The binding site on this DUF4440 domain-containing protein posed a mixed chemical problem. A binder had to cover a sheet rich in valine, isoleucine and leucine, satisfy the backbone hydrogen bonds of an exposed strand edge, and accommodate a rim bearing both acidic and basic side chains. Variants of a 63-residue minibinder were ranked against this site. All structures and binding outcomes were computational estimates, and none was measured.

Target sequence: MNHPISQQLHALHQAVNSNDAAALQQLYKDDAVLVDKPFISEHRDIHGALHEFKSRYMPEHVVSHGDEVVIEAGDTALVISKLYLNSKQAIDKMGCDYKKAIYVFRKSEGGEWQCAIDNFFGVDLIDYV

Starting binder sequence: MARVLRPDSPEAARITARTLRQFARIAKGDPSERIRRVFADNIRLFGPAFPPEVVRRVLEEIR

Predicted starting complex, target first:
Amino acid sequence: MNHPISQQLHALHQAVNSNDAAALQQLYKDDAVLVDKPFISEHRDIHGALHEFKSRYMPEHVVSHGDEVVIEAGDTALVISKLYLNSKQAIDKMGCDYKKAIYVFRKSEGGEWQCAIDNFFGVDLIDYV
Amino acid sequence: MARVLRPDSPEAARITARTLRQFARIAKGDPSERIRRVFADNIRLFGPAFPPEVVRRVLEEIR
């Protein structure tokens, strides 16, 4: 069964891969922060921050997700997901390296989940679970 | 294929404690007060559903 947050993550990564500014604006809270260790971006423009990060560090990669763990507490959710970084060639996820990404999602008044904290690259520095 | 955990389960509590401690370390290492405040505000939303001692300790680390 697909949790609504997994659908939002899919849309989020599709928007990152296609540089879709309008989609990213709808998928993130207006005050969302992006954490991209080794540095933390202070960008308020999530699209600009994600585009710059991807262009600088992953220009030839397609990002995707899997195996989400969702801890839903009312209108807030802590989400841990595998983040796959693959070449632009067709990618078989089996045997691929992955990173663990951490997200905080908050449910809007309209019932849609939006990302409030995106730490898509930071969790590999600390072993957990 | 999401695994949905209840926030009061032992597995969720363990994952939350480790994950929030990582958030605290990331937030503390960032010179931006705005980023630390955003982290703290979002972490406080977990307090009603998660072990309050874990949430409290994490918020102390961010300060």

In the starting model, a short binder strand paired with target Glu68 and Val70, while two helices lay across the sheet. Each trial was built on and compared with the current lead, the best design up to that point.

## Trial 1

The swaps p.Arg18Gln/p.Phe23Trp altered the first helix, where Arg18 grazed target Asp127 and Phe23 rested on target Ile102, Val104 and Ile117. The resulting binder was predicted to be on par with the current lead, which was retained. Gln18 made only glancing contacts, whereas Trp23 kept the hydrophobic partners, reached target Leu78 and hydrogen-bonded to target Asn119. The patch apparently accepted a larger aromatic ring, although contacts lost with target His3 and Ala73 may have offset any gain.

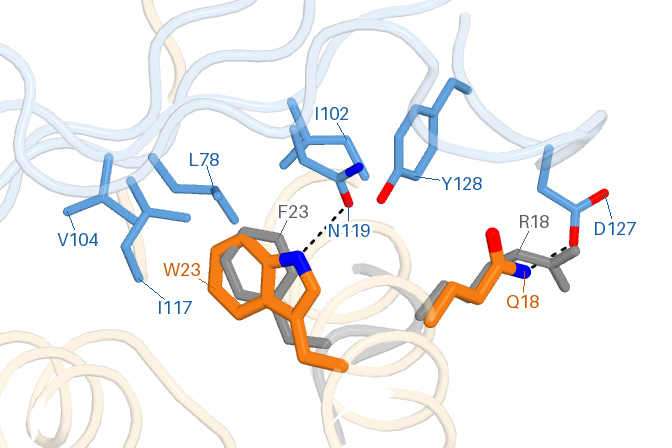
The swaps p.Arg18Gln/p.Phe23Trp are shown with old side chains in gray, new ones in orange and target residues, including Ile102, Asn119 and Asp127, in blue. Throughout, dashed lines are the polar contacts of just the one model drawn; only those that persist from model to model count as bonds in the text.

## Trial 2

The single swap p.Arg34Leu removed a second-helix arginine that lay near the like charge of target Arg44. It was expected to leave a weaker binder and was not kept. The variant could not be placed reliably on the target, so no contacts explained the result. Leucine may have been poorly suited to this polar rim, which also held target Asp31 and Glu42.

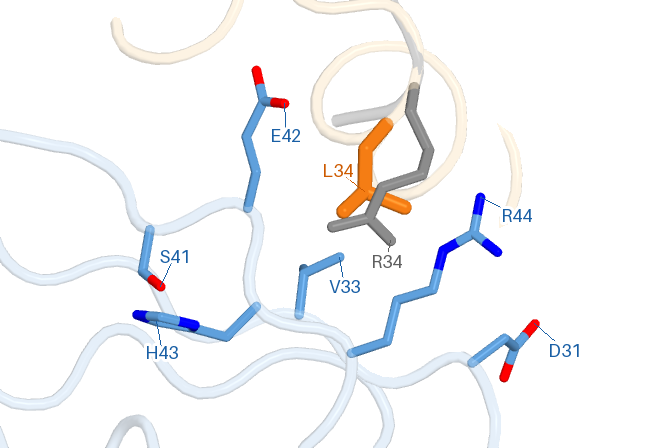
The p.Arg34Leu variant is laid onto the earlier design's pose beside target Asp31, Glu42 and Arg44.

## Trial 3

In p.Arg3Lys/p.Val38Ile, the replaced residues were strand Arg3, backbone-paired with target Glu68 and Val70, and second-helix Val38, which touched target Val33. When introduced together, the swaps had no appreciable effect on predicted binding, and the current lead stood. Both new residues preserved those contacts, and binder Ile35 additionally met target Glu42. Conserving charge at one position and branched hydrocarbon at the other probably left the interface chemistry intact.

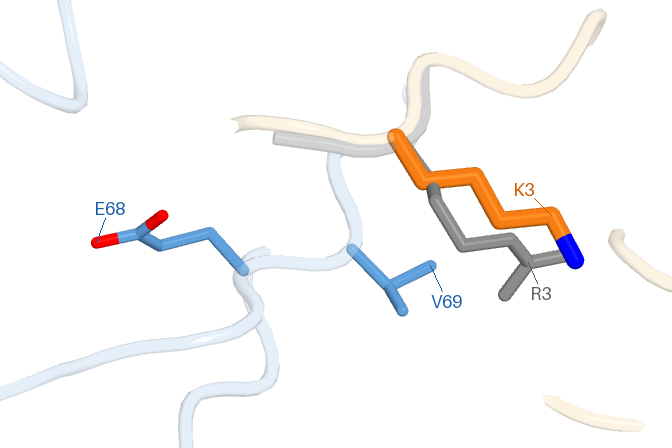
The swap p.Arg3Lys is shown beside target Glu68 and Val69.

## Trial 4

The pair p.Leu5Phe/p.Phe23Tyr enlarged two binder residues. Strand Leu5 lay against target Val69 and Ile71 and backbone-paired with Val70, while Phe23 covered target Ile102, Val104 and Ile117. Versus the current lead, this variant was predicted to be much the weaker binder and was discarded. No dependable binding geometry emerged. A ring at position 5 may have crowded the strand, or the tyrosine hydroxyl may have been buried without a partner, but the two effects were not separated.

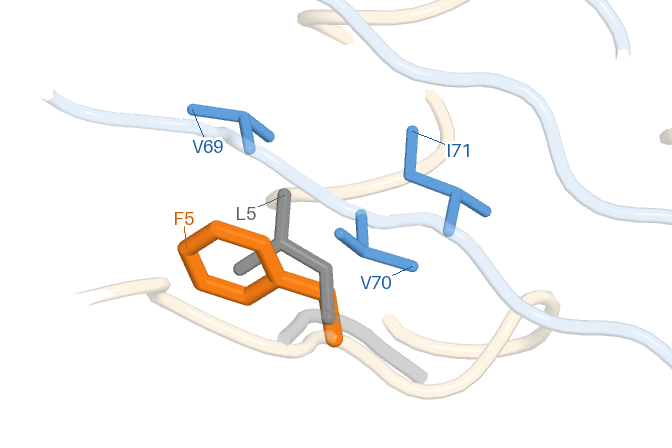
The swap p.Leu5Phe is shown with target Val69, Val70 and Ile71.

## Trial 5

The swaps p.Arg3Met/p.Ala12Met replaced the strand arginine paired with target Glu68 and Val70 and a first-helix alanine seated on target Ile71. With both in the binder, predicted binding was far poorer, and the current lead was unchanged. The position of the variant was too uncertain to assign contacts. Methionine plausibly overfilled the space occupied by Ala12, although losing a positive charge near target Glu68 could also have contributed.

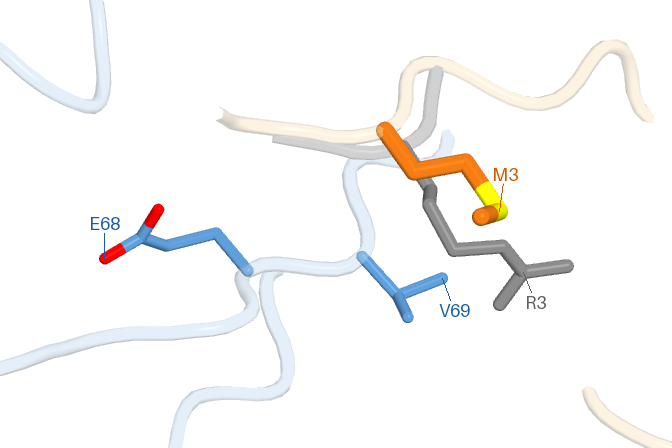
The swap p.Arg3Met is shown next to target Glu68 and Val69.

## Trial 6

The pair p.Arg3Glu/p.Arg34Gln reversed the charge of the residue paired with target Glu68 and Val70 and neutralized the one near target Arg44. Swapping these in was expected to weaken binding, and neither was retained. Glu3 maintained the backbone hydrogen bonds, but Gln34 had no persistent target contact. Because strand pairing survived, the cost may have been electrostatic, arising from an acid placed beside target Glu68, the loss of Arg34 from the rim, or both.

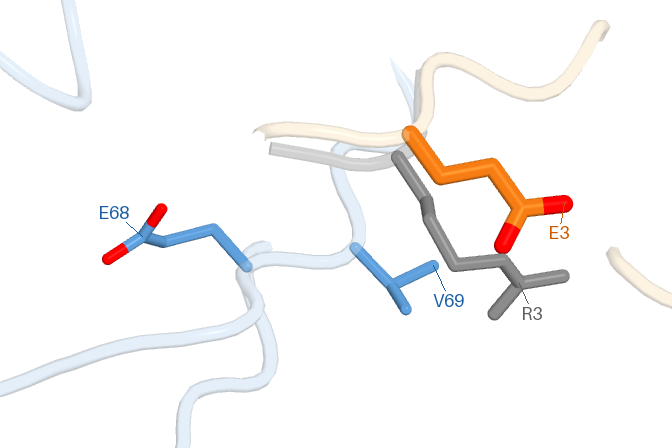
The swap p.Arg3Glu is shown alongside target Glu68 and Val69.

## Trial 7

In p.Ala12Leu/p.Asp30Trp, bulkier residues replaced Ala12, which touched target Ile71, and Asp30, which met target Ile40 from the loop between the helices. When introduced into the binder, they severely impaired predicted binding and were dropped. The model gave no trustworthy arrangement of the complex. Crowding at position 12 would fit both this trial and the methionine variant, but each included a second swap.

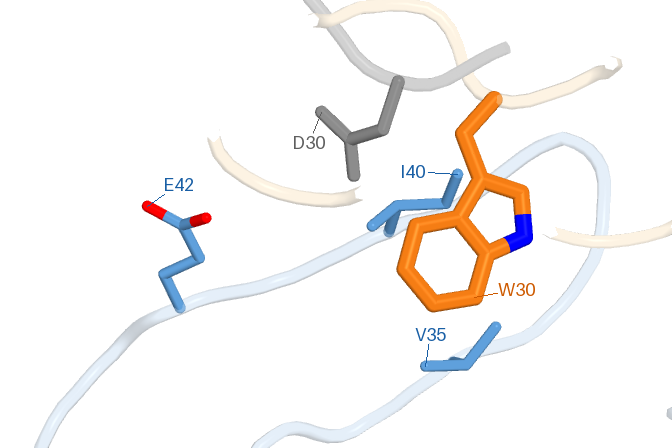
The swap p.Asp30Trp is shown near target Val35, Ile40 and Glu42.

## Trial 8

The swaps p.Arg34Asn/p.Val38Arg moved an arginine one turn along the second helix, from beside target Arg44 to the position touching target Val33. Versus the current lead, the variant was modelled as an about equally good binder and did not replace it. Asn34 made no lasting contact. Arg38 lay against target Asp31 and Val33 and hydrogen-bonded to the Asp31 backbone, though it too was near target Arg44. Binder Thr19 also gained a hydrogen bond to target Tyr128. The new arginine may have compensated for the one removed.

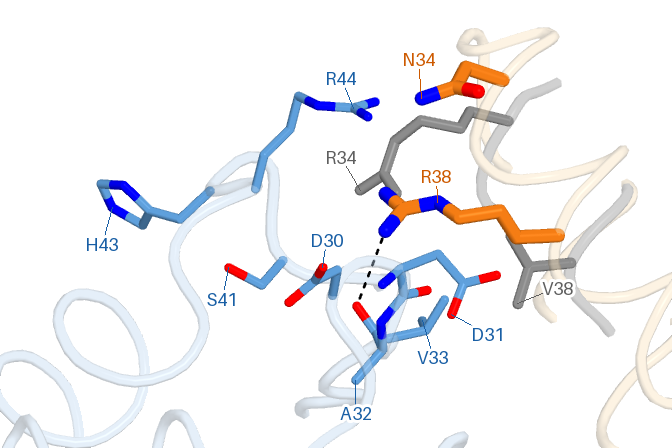
The swaps p.Arg34Asn/p.Val38Arg are shown with target Asp31, Val33 and Arg44.

## Trial 9

The pair p.Gln22Phe/p.Phe39Trp changed first-helix Gln22, which touched target Val123, and second-helix Phe39, which covered target Val35 and Ile117. This gave a binder predicted to be poorer than the current lead, and it was set aside. Phe22 reached target Ile102 and Leu125, but Trp39 found no stable contact, and binder Ala49 and Phe50 lost their packing with target Ala73. The indole possibly fitted badly where phenylalanine had sat, outweighing the new contacts at position 22.

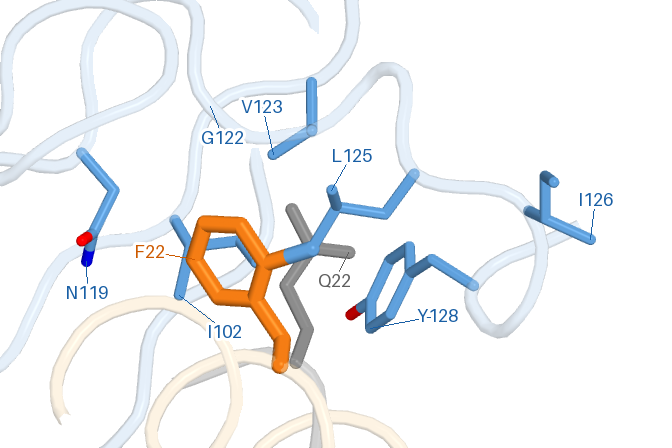
The swap p.Gln22Phe is shown among target Ile102, Val123 and Leu125.

## Trial 10

The swaps p.Ile26Met/p.Ser32Lys involved lightly engaged residues. First-helix Ile26 brushed target Val35, Lys37 and Asn119, and loop Ser32 brushed target Glu42. Making both was expected to leave a far weaker binder, so the current lead remained. No reliable pose was obtained, and the sparse original contacts did not explain so large a loss.

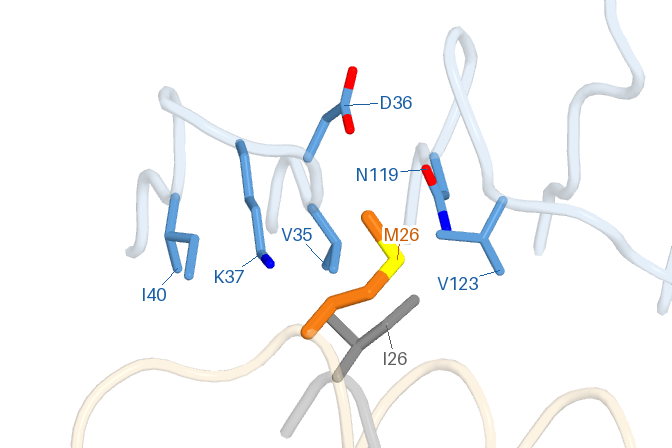
The swap p.Ile26Met is shown with target Val35, Lys37, Ile40 and Asn119.

## Trial 11

The single swap p.Leu45Gly removed a second-helix side chain that leaned on target Arg106. When introduced into the binder, it improved predicted binding, and the variant became the current lead. Gly45 only skimmed target Ala73 and Thr76. Elsewhere, binder Val38 gained contact with target Asp31, and binder Ile15 lost contact with target Ile80. Although glycine usually destabilizes helices, removing bulk here may have let the helix settle more favorably on the sheet.

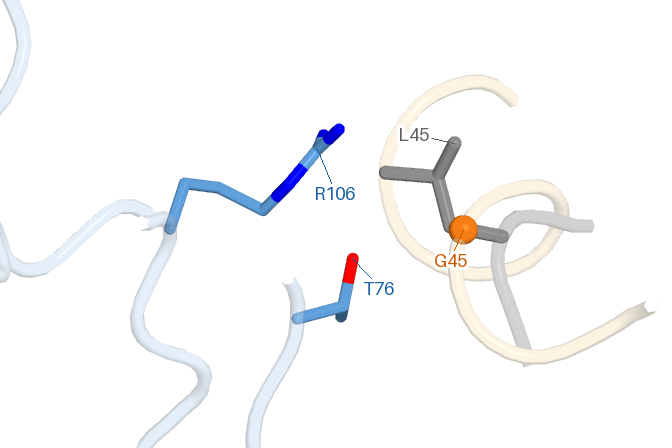
The swap p.Leu45Gly is shown beside target Thr76 and Arg106.

## Trial 12

The pair p.Thr19Leu/p.Val38Phe enlarged first-helix Thr19, on target Leu78 and Ile102, and Val38, on target Asp31 and Val33. Versus the current lead, the variant was computed to be by far the weaker binder and was rejected. Leu19 additionally reached target Ile80 and Leu125, and Phe38 reached target Ala116 and Ile117, but binder Asn42 lost its hydrogen bond to target Arg106. The combined bulk may have shifted the helices, broadening hydrophobic contact at the expense of fit.

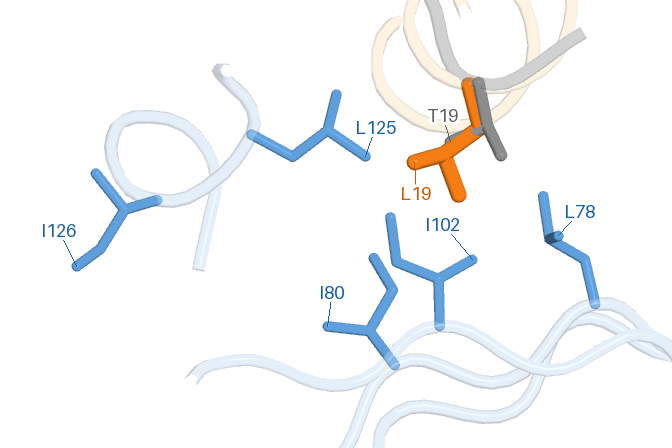
The swap p.Thr19Leu is shown against target Leu78, Ile80, Ile102 and Leu125.

## Trial 13

The swaps p.Met1Ser/p.Phe50Ile lay at the periphery. In the current lead, terminal Met1 grazed target Asn2, Asp67 and Glu68, and loop Phe50 had no consistent target contact. With both swaps the binder was predicted to be better, and they were carried forward. Ser1 lightly touched target Glu68, and Ile50 remained unengaged. Binder Pro7 gained contact with target Glu72, while binder Thr16 lost contact with target Leu78. These small changes did not clearly explain the gain or assign it to either swap.

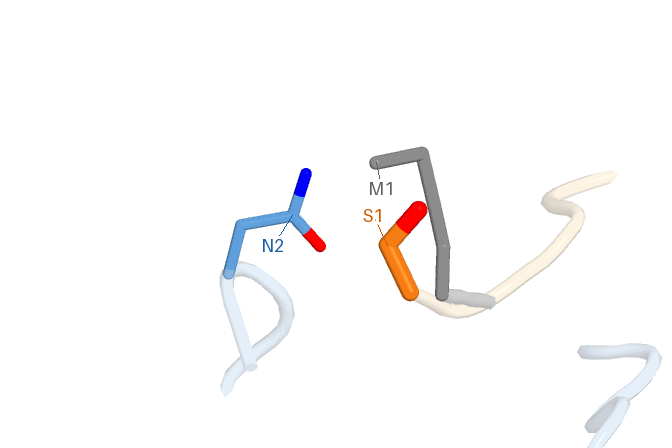
The swap p.Met1Ser is shown next to target Asn2.

## Trial 14

The pair p.Asp30Ser/p.Phe46Leu shrank loop Asp30, on target Ile40, and second-helix Phe46, on target Thr76, Ala77, Leu78 and Val104. Swapping these in was expected to yield a stronger binder, which became the current lead. Ser30 only grazed Ile40, and Leu46 kept the partners of Phe46 except Val104. Binder Thr16 regained target Leu78 and binder Arg34 hydrogen-bonded to the target Asp31 backbone, although the binder Gly45 backbone lost a hydrogen bond to target Thr76. Less bulk at position 46 or less negative charge in the loop may have improved the seating.

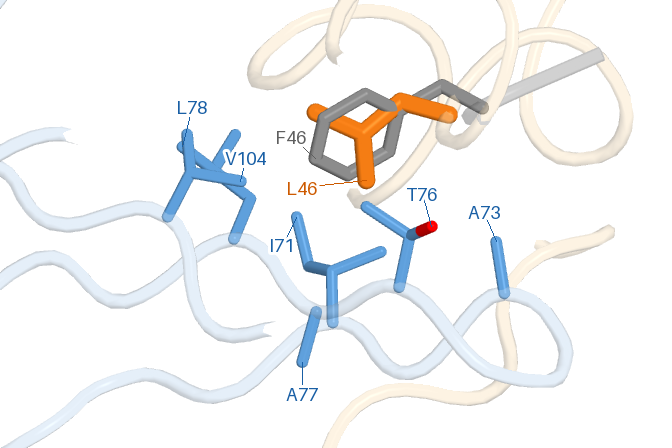
The swap p.Phe46Leu is shown with target Thr76, Ala77, Leu78 and Val104.

## Trial 15

The swaps p.Arg34Tyr/p.Asn42Trp placed aromatic residues in the second helix. Arg34, still near target Arg44, now formed a salt bridge with target Glu42 and a hydrogen bond to the Asp31 backbone. Asn42 touched target Val104 and Ile117 and hydrogen-bonded to Arg106. When introduced together, the swaps greatly impaired predicted binding and were not kept. Tyr34 retained the Asp31 bond but not the salt bridge, and Trp42 retained the packing but not the Arg106 bond. Binder Phe23 also lost target Val104. The missing polar interactions probably contributed to the decline.

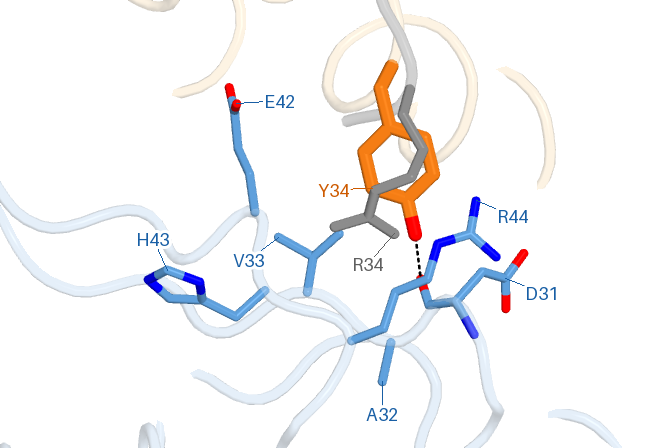
The swap p.Arg34Tyr is shown near target Asp31, Glu42 and Arg44.

## Trial 16

The pair p.Phe23Ile/p.Ser32Gly removed the ring covering target Ile102, Val104 and Ile117 and the loop side chain that brushed target Glu42. Versus the current lead, the variant was predicted to be the weaker binder and was not adopted. Ile23 scarcely reached target Val104, and Gly32 had no sustained contact. Isoleucine was probably too short to span the patch, although added loop flexibility could not be excluded.

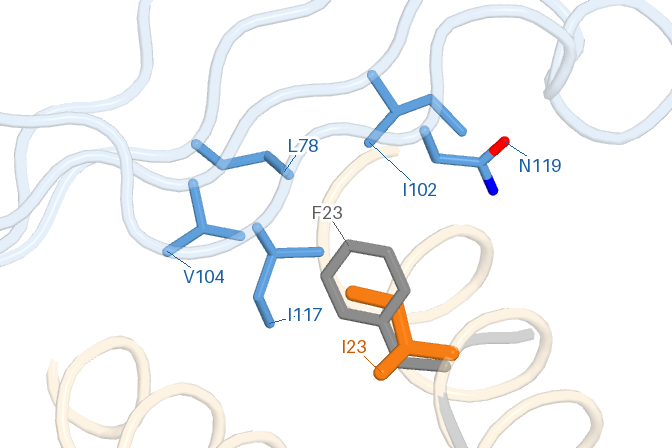
The swap p.Phe23Ile is shown with target Ile102, Val104 and Ile117.

## Final design and target preferences

The best design overall was that of trial 14, carrying p.Met1Ser/p.Asp30Ser/p.Leu45Gly/p.Phe46Leu/p.Phe50Ile. It was predicted to bind far better than the starting design, with a confidently modelled interface.

Final binder sequence: SARVLRPDSPEAARITARTLRQFARIAKGSPSERIRRVFADNIRGLGPAIPPEVVRRVLEEIR

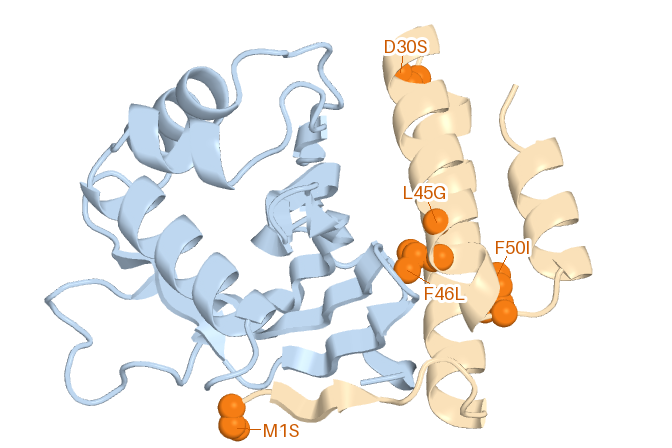
The whole final complex is shown with the target in pale blue, the binder in pale orange and side chains that differ from the start as orange spheres.

The predictions favored a binder whose strand paired with target Glu68 and Val70 through positions 3 and 5, with arginine or lysine at 3 and leucine at 5. In the first helix, they favored compact Ala12 and Thr19 over target Ile71 and Leu78, respectively, and phenylalanine or tryptophan at 23 over target Ile102, Val104 and Ile117. In the second helix, Ile35, Val38 and Phe39 covered the region around target Val33 and Val35, and Leu46 covered target Thr76 to Leu78. The charged rim appeared to need polar partners, namely binder Arg34 for target Asp31 and Glu42, and binder Asn42 for target Arg106.

Every retained swap made a side chain smaller, although only glycine at 45 was tested alone. The predictions disfavored leucine at 34, paired swaps that enlarged positions 5, 12, 19, 39 or 42, and those that put isoleucine at 23 or combined methionine at 26 with lysine at 32. Overall, they favored keeping the central aromatic residues and the polar links to the rim while avoiding excess bulk around them.